Biochemist: A tryptophan on one of the target's helices stands out at this site, with the binder's fourth helix lying against it. The target is a flavodoxin domain-containing protein from Robiginitalea, possibly just one domain of it.

Target sequence: MKAAILYSGNYGSTCQYAEWLGEATGLPVFDVRKDPPEPWNYDILILGSSVRVGKPTISKWVKKNWTQLNGRPLLLFSVSGTAPEDPDLLLWMKRGLGEEIFSQMEYVPLRGRMVVSELPWWSRILLKGLARAIKDPEESKRMTEGFDFMDRESLEPIVCWFEKQTRPEQARKRVRVPEMA

Starting 92-residue minibinder: SEMEDAIKALQKIIEHYNENGTITTDEVIEFLEQAEKETGSELVAFIKESAEELFEEQGGEDQPIKSIFDLVELALYLVEKGLEKLEAKRNQ

A model of the two together, with the target as the first chain:
Amino acid sequence: MKAAILYSGNYGSTCQYAEWLGEATGLPVFDVRKDPPEPWNYDILILGSSVRVGKPTISKWVKKNWTQLNGRPLLLFSVSGTAPEDPDLLLWMKRGLGEEIFSQMEYVPLRGRMVVSELPWWSRILLKGLARAIKDPEESKRMTEGFDFMDRESLEPIVCWFEKQTRPEQARKRVRVPEMA
Amino acid sequence: SEMEDAIKALQKIIEHYNENGTITTDEVIEFLEQAEKETGSELVAFIKESAEELFEEQGGEDQPIKSIFDLVELALYLVEKGLEKLEAKRNQ
């Protein structure tokens, strides 16, 4: 049984989550914009996406490759500054992917970070300028100083989901007394 | 400068958001169009073009932007695309 992690993101939070997940699962990690392998090579796929203006950045690639993806276990994780419990996230995923595609995926929302020193020089100038117009002083401060909501433990539901996909049903029936460490 | 013109246009968009708690995608285009007319800035024009392309790709329907985080992410994206278009034009 072959599995892979495929993500859409230039750099930053989505890539970092994909790499951490690769370390935790032992799975290969690919950027969908850098000549990824054909999806039909894998039985299980974990897809990672940034969110841009209410739409997952991976949605175009998913739709293009849907004939290869359809019918296999799929998990989508999103990375944004939006709280995981915010109902808008589900609306945004449906808008980008459509109800049919999104309904076939397990979905896990994750929070990202913005590290100002890692941004292009022009973006720091822009953010400083925009911060002067932002009314809420805490939001303004975040735009000039950055923020970090990333949490490696938030990957645990993804790891659990993947382990369930690969776990033989009969292995659970054999263990009557837990092995203790 | 081109960047200063872009920042001023985007500041007006944020000021509208401050007053109304939201701004729609049609309103973003309107602010960018006005800024393009006032400044003659190529960067502002490319930012507007990038916004038009993005919003059309998303279905073309007028949609609210309800958080300052999403608005700033939009601004970063549009300026990135505007700078790419400007660079491409100057390398012709």

Structural biologist: All the structures and binding outcomes here are computed, and none is measured. Each step alters the binder and is compared with the running best.

Biochemist: The first substitution is Gln58 to Val, in helix 3, where the glutamine rests against target Lys55.

Structural biologist: Predicted binding is about the same. Valine also reaches Lys55, so the amide seems dispensable here. The starting design remains the running best.

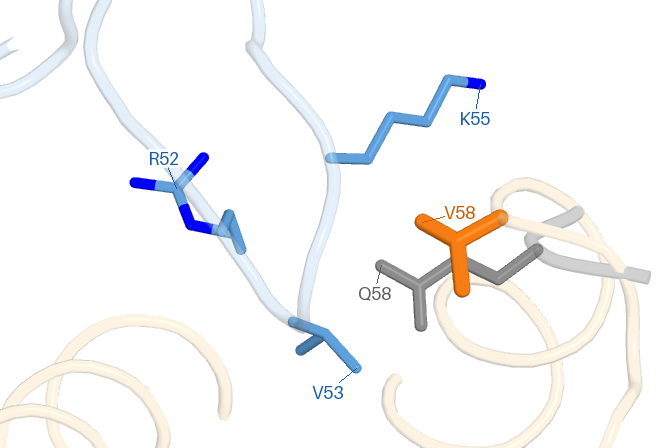
Gln58 to Val near target Arg52, Val53 and Lys55, with the old side chain gray, the new one orange and the target blue. Throughout, dashed lines are the polar contacts of just the one model drawn; the description keeps to bonds found in a majority of the models.

Biochemist: And Gln58 to Glu, beside the same lysine?

Structural biologist: That makes an equivalent predicted binder. Glutamate touches target Lys55 but forms no salt bridge.

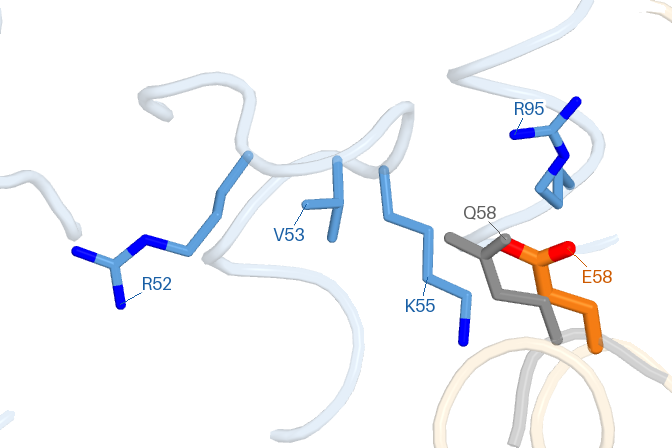
Gln58 to Glu, with target Arg52, Val53, Lys55 and Arg95.

Biochemist: What about Leu10 to Ile? This helix 1 leucine only grazes target Leu126 and Leu130.

Structural biologist: The prediction hardly moves. Isoleucine settles against Leu130, apparently too modest a change to matter.

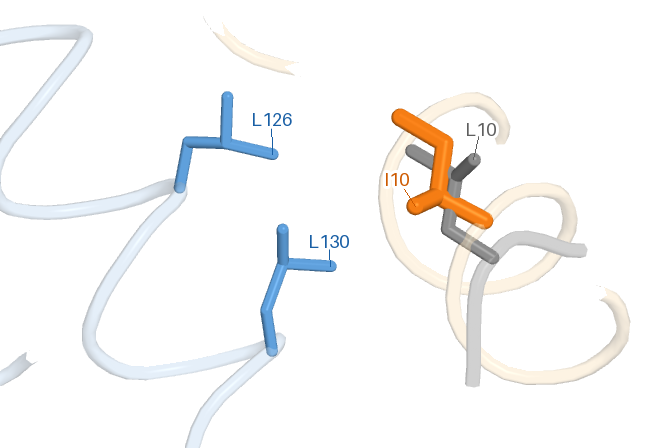
Leu10 to Ile, with target Leu126 and Leu130.

Biochemist: In helix 4, Leu74 leans on target Val53. What does Leu74 to Phe do?

Structural biologist: It gives a comparable predicted binder. The ring meets the same valine, so either hydrophobic side chain seems adequate.

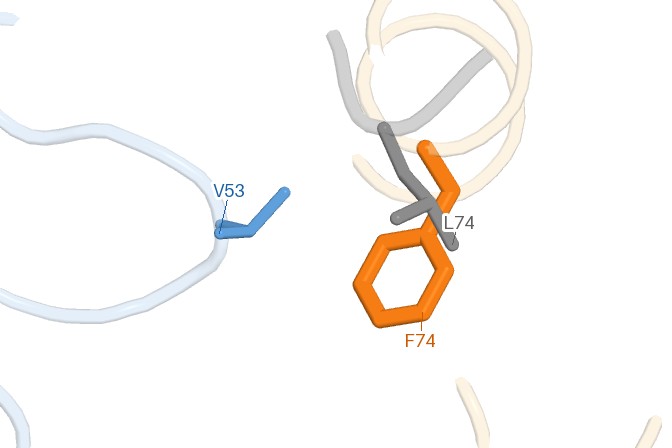
Leu74 to Phe beside target Val53.

Biochemist: Next is Leu83 to Tyr, further along helix 4, against that tryptophan, target Trp122.

Structural biologist: The design is neither a better nor a poorer predicted binder. Tyrosine keeps the Trp122 contact, and new contacts elsewhere, with target Arg52, Val53 and Arg95, bring no net gain.

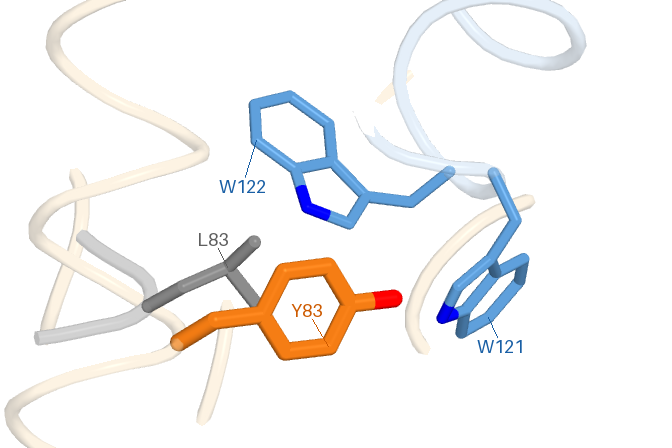
Leu83 to Tyr, with target Trp121 and Trp122.

Biochemist: Back at the glutamine touching target Lys55, how does Gln58 to Asp fare?

Structural biologist: It comes out level. Aspartate does form a salt bridge with Lys55, but the cost of shedding water may cancel its benefit.

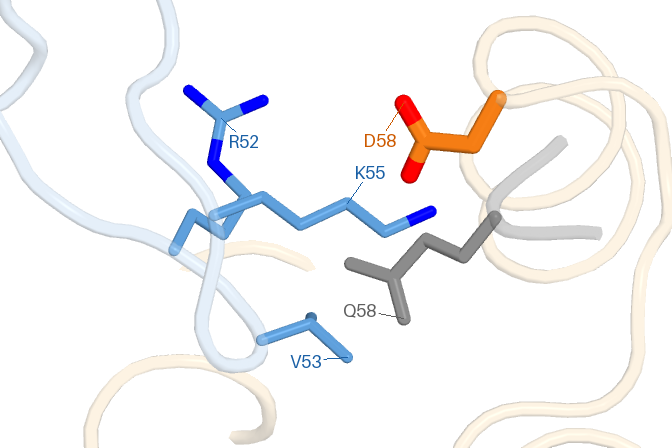
Gln58 to Asp, with target Arg52, Val53 and Lys55.

Biochemist: Now Ile14 to Trp with Val79 to Trp. Ile14, in helix 1, contacts target Leu130, Ala133 and Ile134, while Val79, in helix 4, meets target Trp122 and Leu126.

Structural biologist: Together they make a poorer predicted binder. Trp14 trades Ala133 for target Met143, and Trp79 keeps the valine's partners. Binder Ile68 loses target Ile134, and binder Leu76 loses target Leu127. The bulky rings may crowd their neighbours, though neither can be blamed alone.

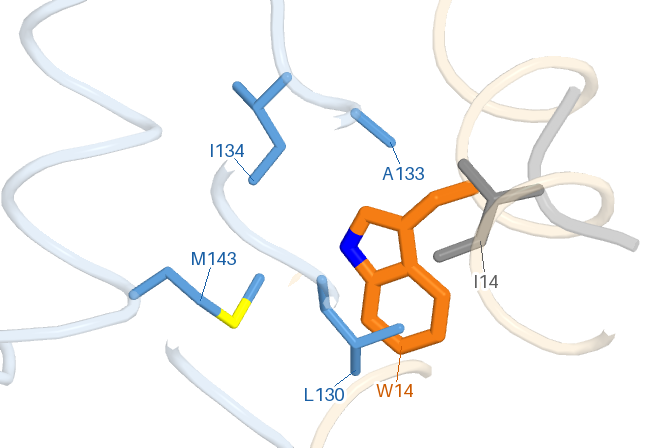
Ile14 to Trp, with target Leu130, Ala133, Ile134 and Met143.

Biochemist: And Phe55 to Val? The binder's helix 3 phenylalanine just brushes target Val53.

Structural biologist: Predicted binding holds steady. The valine has no lasting target contact, and binder Gln58 leaves target Lys55, suggesting that neither contact matters much.

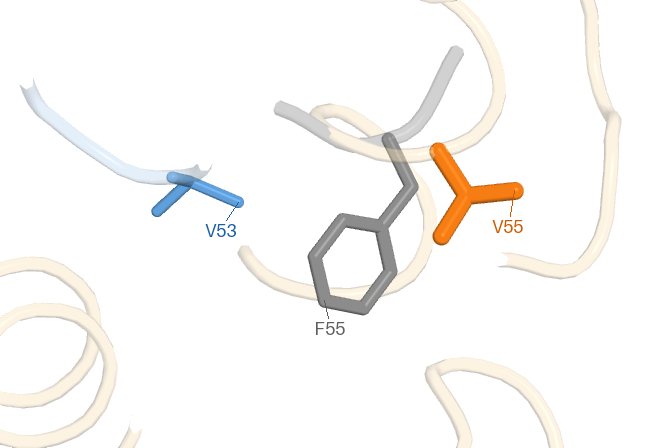
Phe55 to Val near target Val53.

Biochemist: This step pairs Gln63 to Arg with Val79 to Thr. Gln63, in a loop, skims target Arg95, and Val79 lies against target Trp122 and Leu126.

Structural biologist: The result is a better predicted binder, and it becomes the running best. Threonine, shaped much like valine, keeps both partners. Binder Glu57 gains a salt bridge to target Lys55, while binder Gln58 leaves that lysine and binder Leu74 leaves target Val53. Yet Arg63 sits near the like-charged Arg95, and binder Asp70 now approaches target Asp88. These contacts don't clearly explain the gain, and neither substitution can claim it alone.

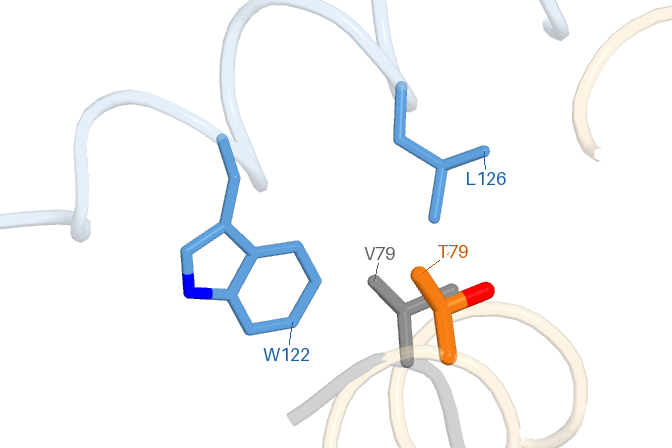
Val79 to Thr, with target Trp122 and Leu126.

Biochemist: On this background, what about Leu10 to Ile? The leucine still only grazes target Leu126 and Leu130.

Structural biologist: Again the predicted binder is comparable. Isoleucine meets Leu130 as before, so this position seems to accept either shape.

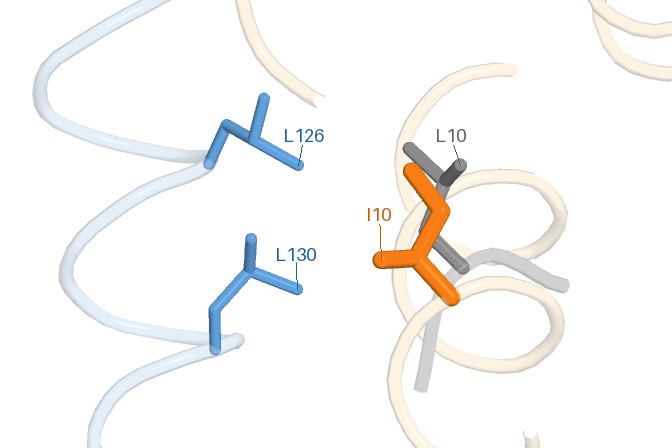
Leu10 to Ile on the new background, with target Leu126 and Leu130.

Biochemist: Then Arg63 to Thr with Glu80 to Ala. Arg63 is near target Arg95, and Glu80, in helix 4, touches target Trp122 and forms a salt bridge with target Arg52.

Structural biologist: There is little difference in predicted binding, so neither is kept. Thr63 contacts target Val53 and Arg95, and Ala80 retains Trp122 without the bridge. Relieving a repulsion may offset losing an attraction, or both may be minor.

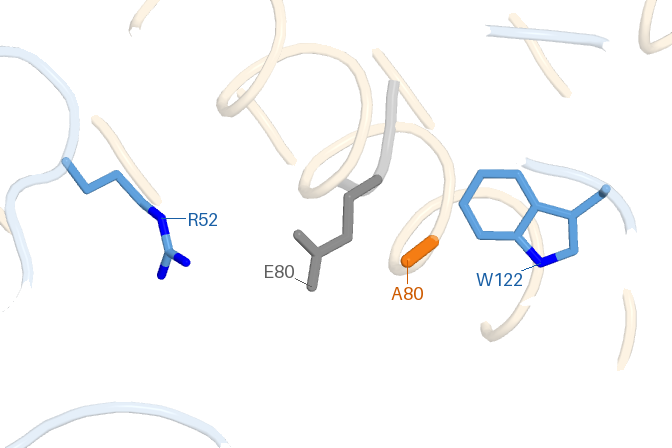
Glu80 to Ala, with target Arg52 and Trp122.

Biochemist: Binder Gln11, in helix 1, hydrogen-bonds to the backbone of target Gly129 and touches Ala133. What happens with Gln11 to Trp?

Structural biologist: That makes a poorer predicted binder. Tryptophan lies against target Arg132 and Ala133, but the hydrogen bond is gone, and binder Leu76 loses target Leu126. Glycine leaves its backbone accessible, which probably suits a slim polar amide better than a large ring.

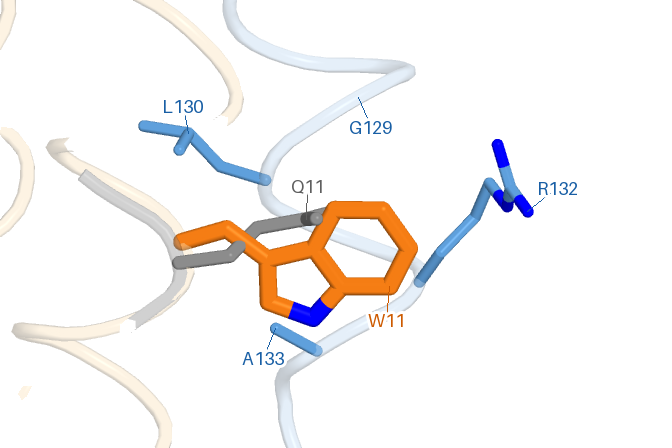
Gln11 to Trp, with target Gly129, Leu130, Arg132 and Ala133.

Biochemist: Also in helix 1, take Met3 to Gln with Asn18 to Ala. Met3 brushes target Trp122 and Ile125. Asn18 hydrogen-bonds to the backbone of target Ala133 and touches Lys135.

Structural biologist: A poorer predicted binder results. Gln3 meets target Trp121, and Ala18 keeps Lys135 but loses the hydrogen bond. Binder Ile7 and Ile14 lose target Ile125 and Ile134, respectively. The missing bond could loosen the helix, although Gln3 may share responsibility.

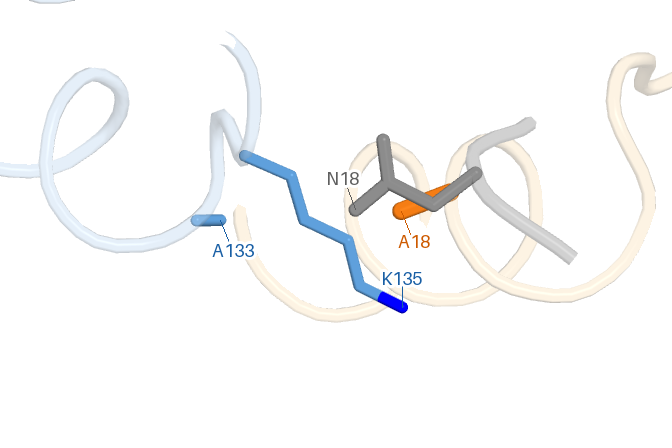
Asn18 to Ala, with target Ala133 and Lys135.

Biochemist: In helix 4, Glu73 hydrogen-bonds to target Val53's backbone, and Leu76 nestles against target Ser123, Leu126 and Leu127. What about Glu73 to Pro with Leu76 to Pro?

Structural biologist: This is a far poorer predicted binder. Both prolines make only glancing contact with the target, and the hydrogen bond disappears. Proline lacks the backbone hydrogen that a helix relies on, so the pair probably distorts helix 4 as well as removing useful side chains.

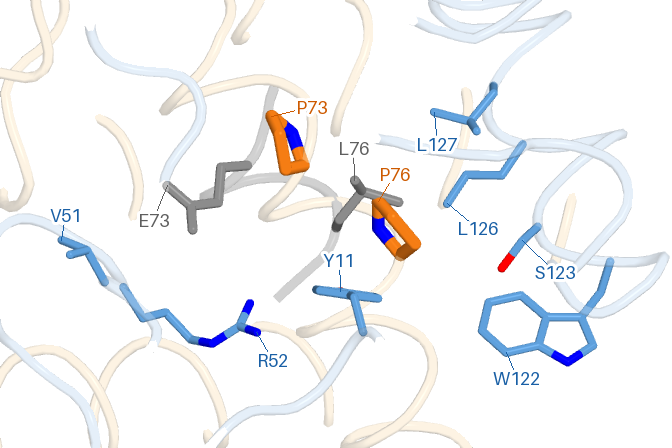
Leu76 to Pro and Glu73 to Pro, with target Arg52, Trp122, Ser123, Leu126 and Leu127.

Biochemist: Now Ile7 to Ala with Glu73 to Asp. Ile7, in helix 1, contacts target Ile125, Leu126 and Gly129, and Glu73 has that bond to Val53.

Structural biologist: The pair leaves predicted binding roughly unchanged. Ala7 makes only faint contact, while Asp73 keeps the backbone bond and forms a salt bridge with target Arg52. Binder Met3 and Leu10 pick up target Leu126, perhaps compensating for the smaller side chain.

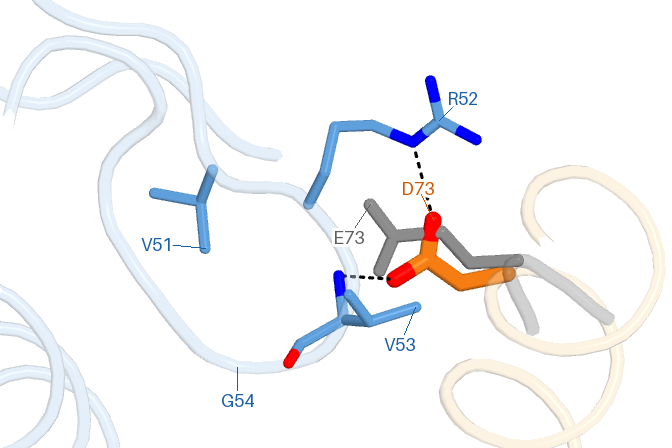
Glu73 to Asp, with target Val51, Arg52, Val53 and Gly54.

Biochemist: And Met3 to Phe with Gln58 to Leu? Met3 skims target Trp122 and Ile125, and in the running best Gln58 hydrogen-bonds to target Val53's backbone.

Structural biologist: They yield a poorer predicted binder. Phe3 lies against target Trp122, Ile125 and Leu126, but binder Ile7 loses Ile125 and binder Leu76 loses Leu126. Leu58 gives up the hydrogen bond and merely brushes target Arg95. Since position 58 tolerated valine earlier, crowding by Phe3 is plausible, though the background differs and the effects aren't separated.

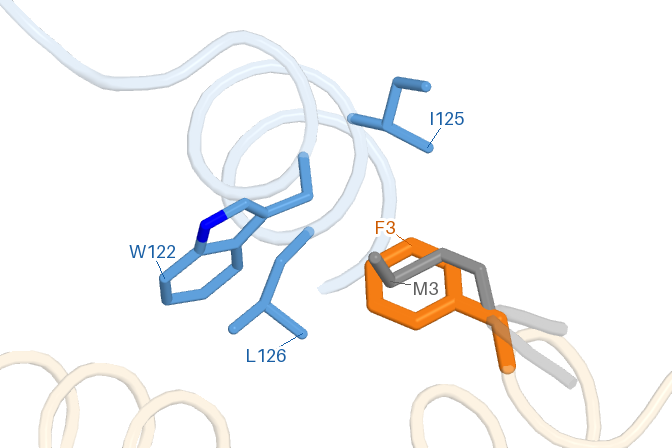
Met3 to Phe, with target Trp122, Ile125 and Leu126.

Biochemist: What of Lys8 to Arg? This helix 1 lysine has no stable target contact.

Structural biologist: The predicted binder is much the same. Arginine keeps the charge and likewise stays clear of the target.

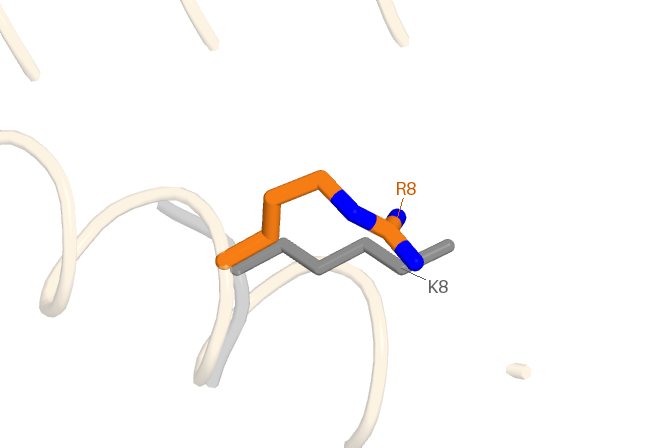
Lys8 to Arg, with no target residue close enough to be drawn.

Biochemist: Then Asp70 to Asn, in helix 4. The aspartate touches target Trp92 and lies near target Asp88.

Structural biologist: This is a better predicted binder and becomes the running best. Asparagine keeps Trp92 and hydrogen-bonds to target Thr82. The neutral amide probably helps by ending the repulsion with Asp88 while offering a hydrogen-bond donor of similar size.

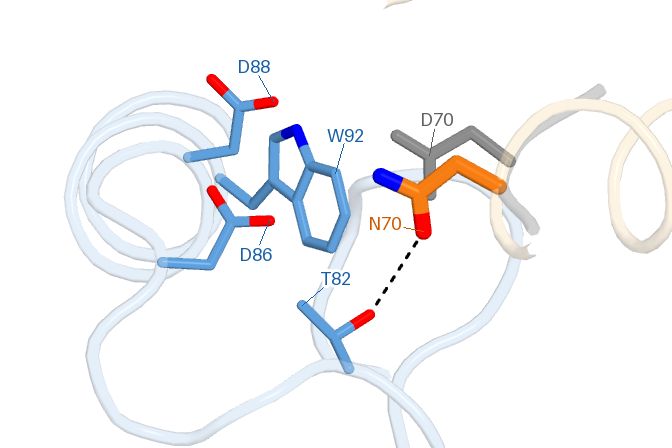
Asp70 to Asn, with target Thr82, Asp86, Asp88 and Trp92.

Biochemist: Which design is best overall?

Structural biologist: That one, carrying Gln63 to Arg, Asp70 to Asn and Val79 to Thr. It is a better predicted binder than the start, with a confidently modelled interface.

Final sequence: SEMEDAIKALQKIIEHYNENGTITTDEVIEFLEQAEKETGSELVAFIKESAEELFEEQGGEDRPIKSIFNLVELALYLTEKGLEKLEAKRNQ

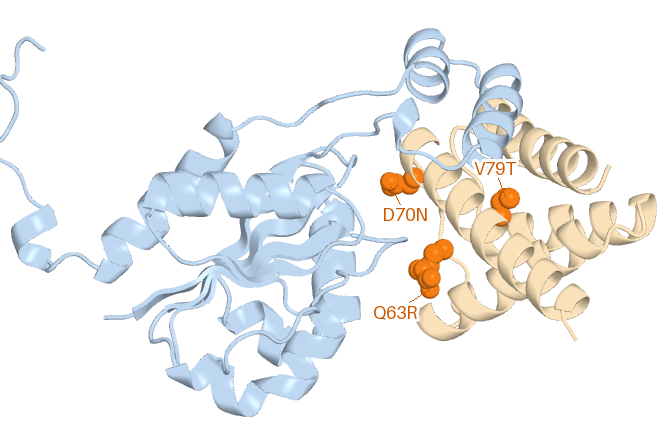
The final complex, with the target pale blue, the binder pale orange and side chains that differ from the start as orange spheres.

Biochemist: So what does this target want from a binder?

Structural biologist: The predictions favor compact hydrophobic side chains, such as binder Ile14 and Leu76, against the target helix running from Trp122 to Ala133. Binder Thr79 and Leu83 cover Trp122, while Ile68, Phe69 and Val72, never varied, meet the patch around target Ile134 and Met143.

They also favor amides at binder positions 11 and 18 for bonding to the target backbone, and a neutral amide at 70, near target Asp88. The evidence is clearest for 11 and 70, each changed alone. Glutamate or aspartate at binder position 73 can bond to target Val53's backbone. Binder positions 8, 10, 55, 74 and 83 tolerate the substitutions tried, and an added salt bridge guarantees nothing.

The predictions argue against a negative charge at binder position 70, tryptophan at 11, paired tryptophans at 14 and 79 and, most strongly, prolines within helix 4.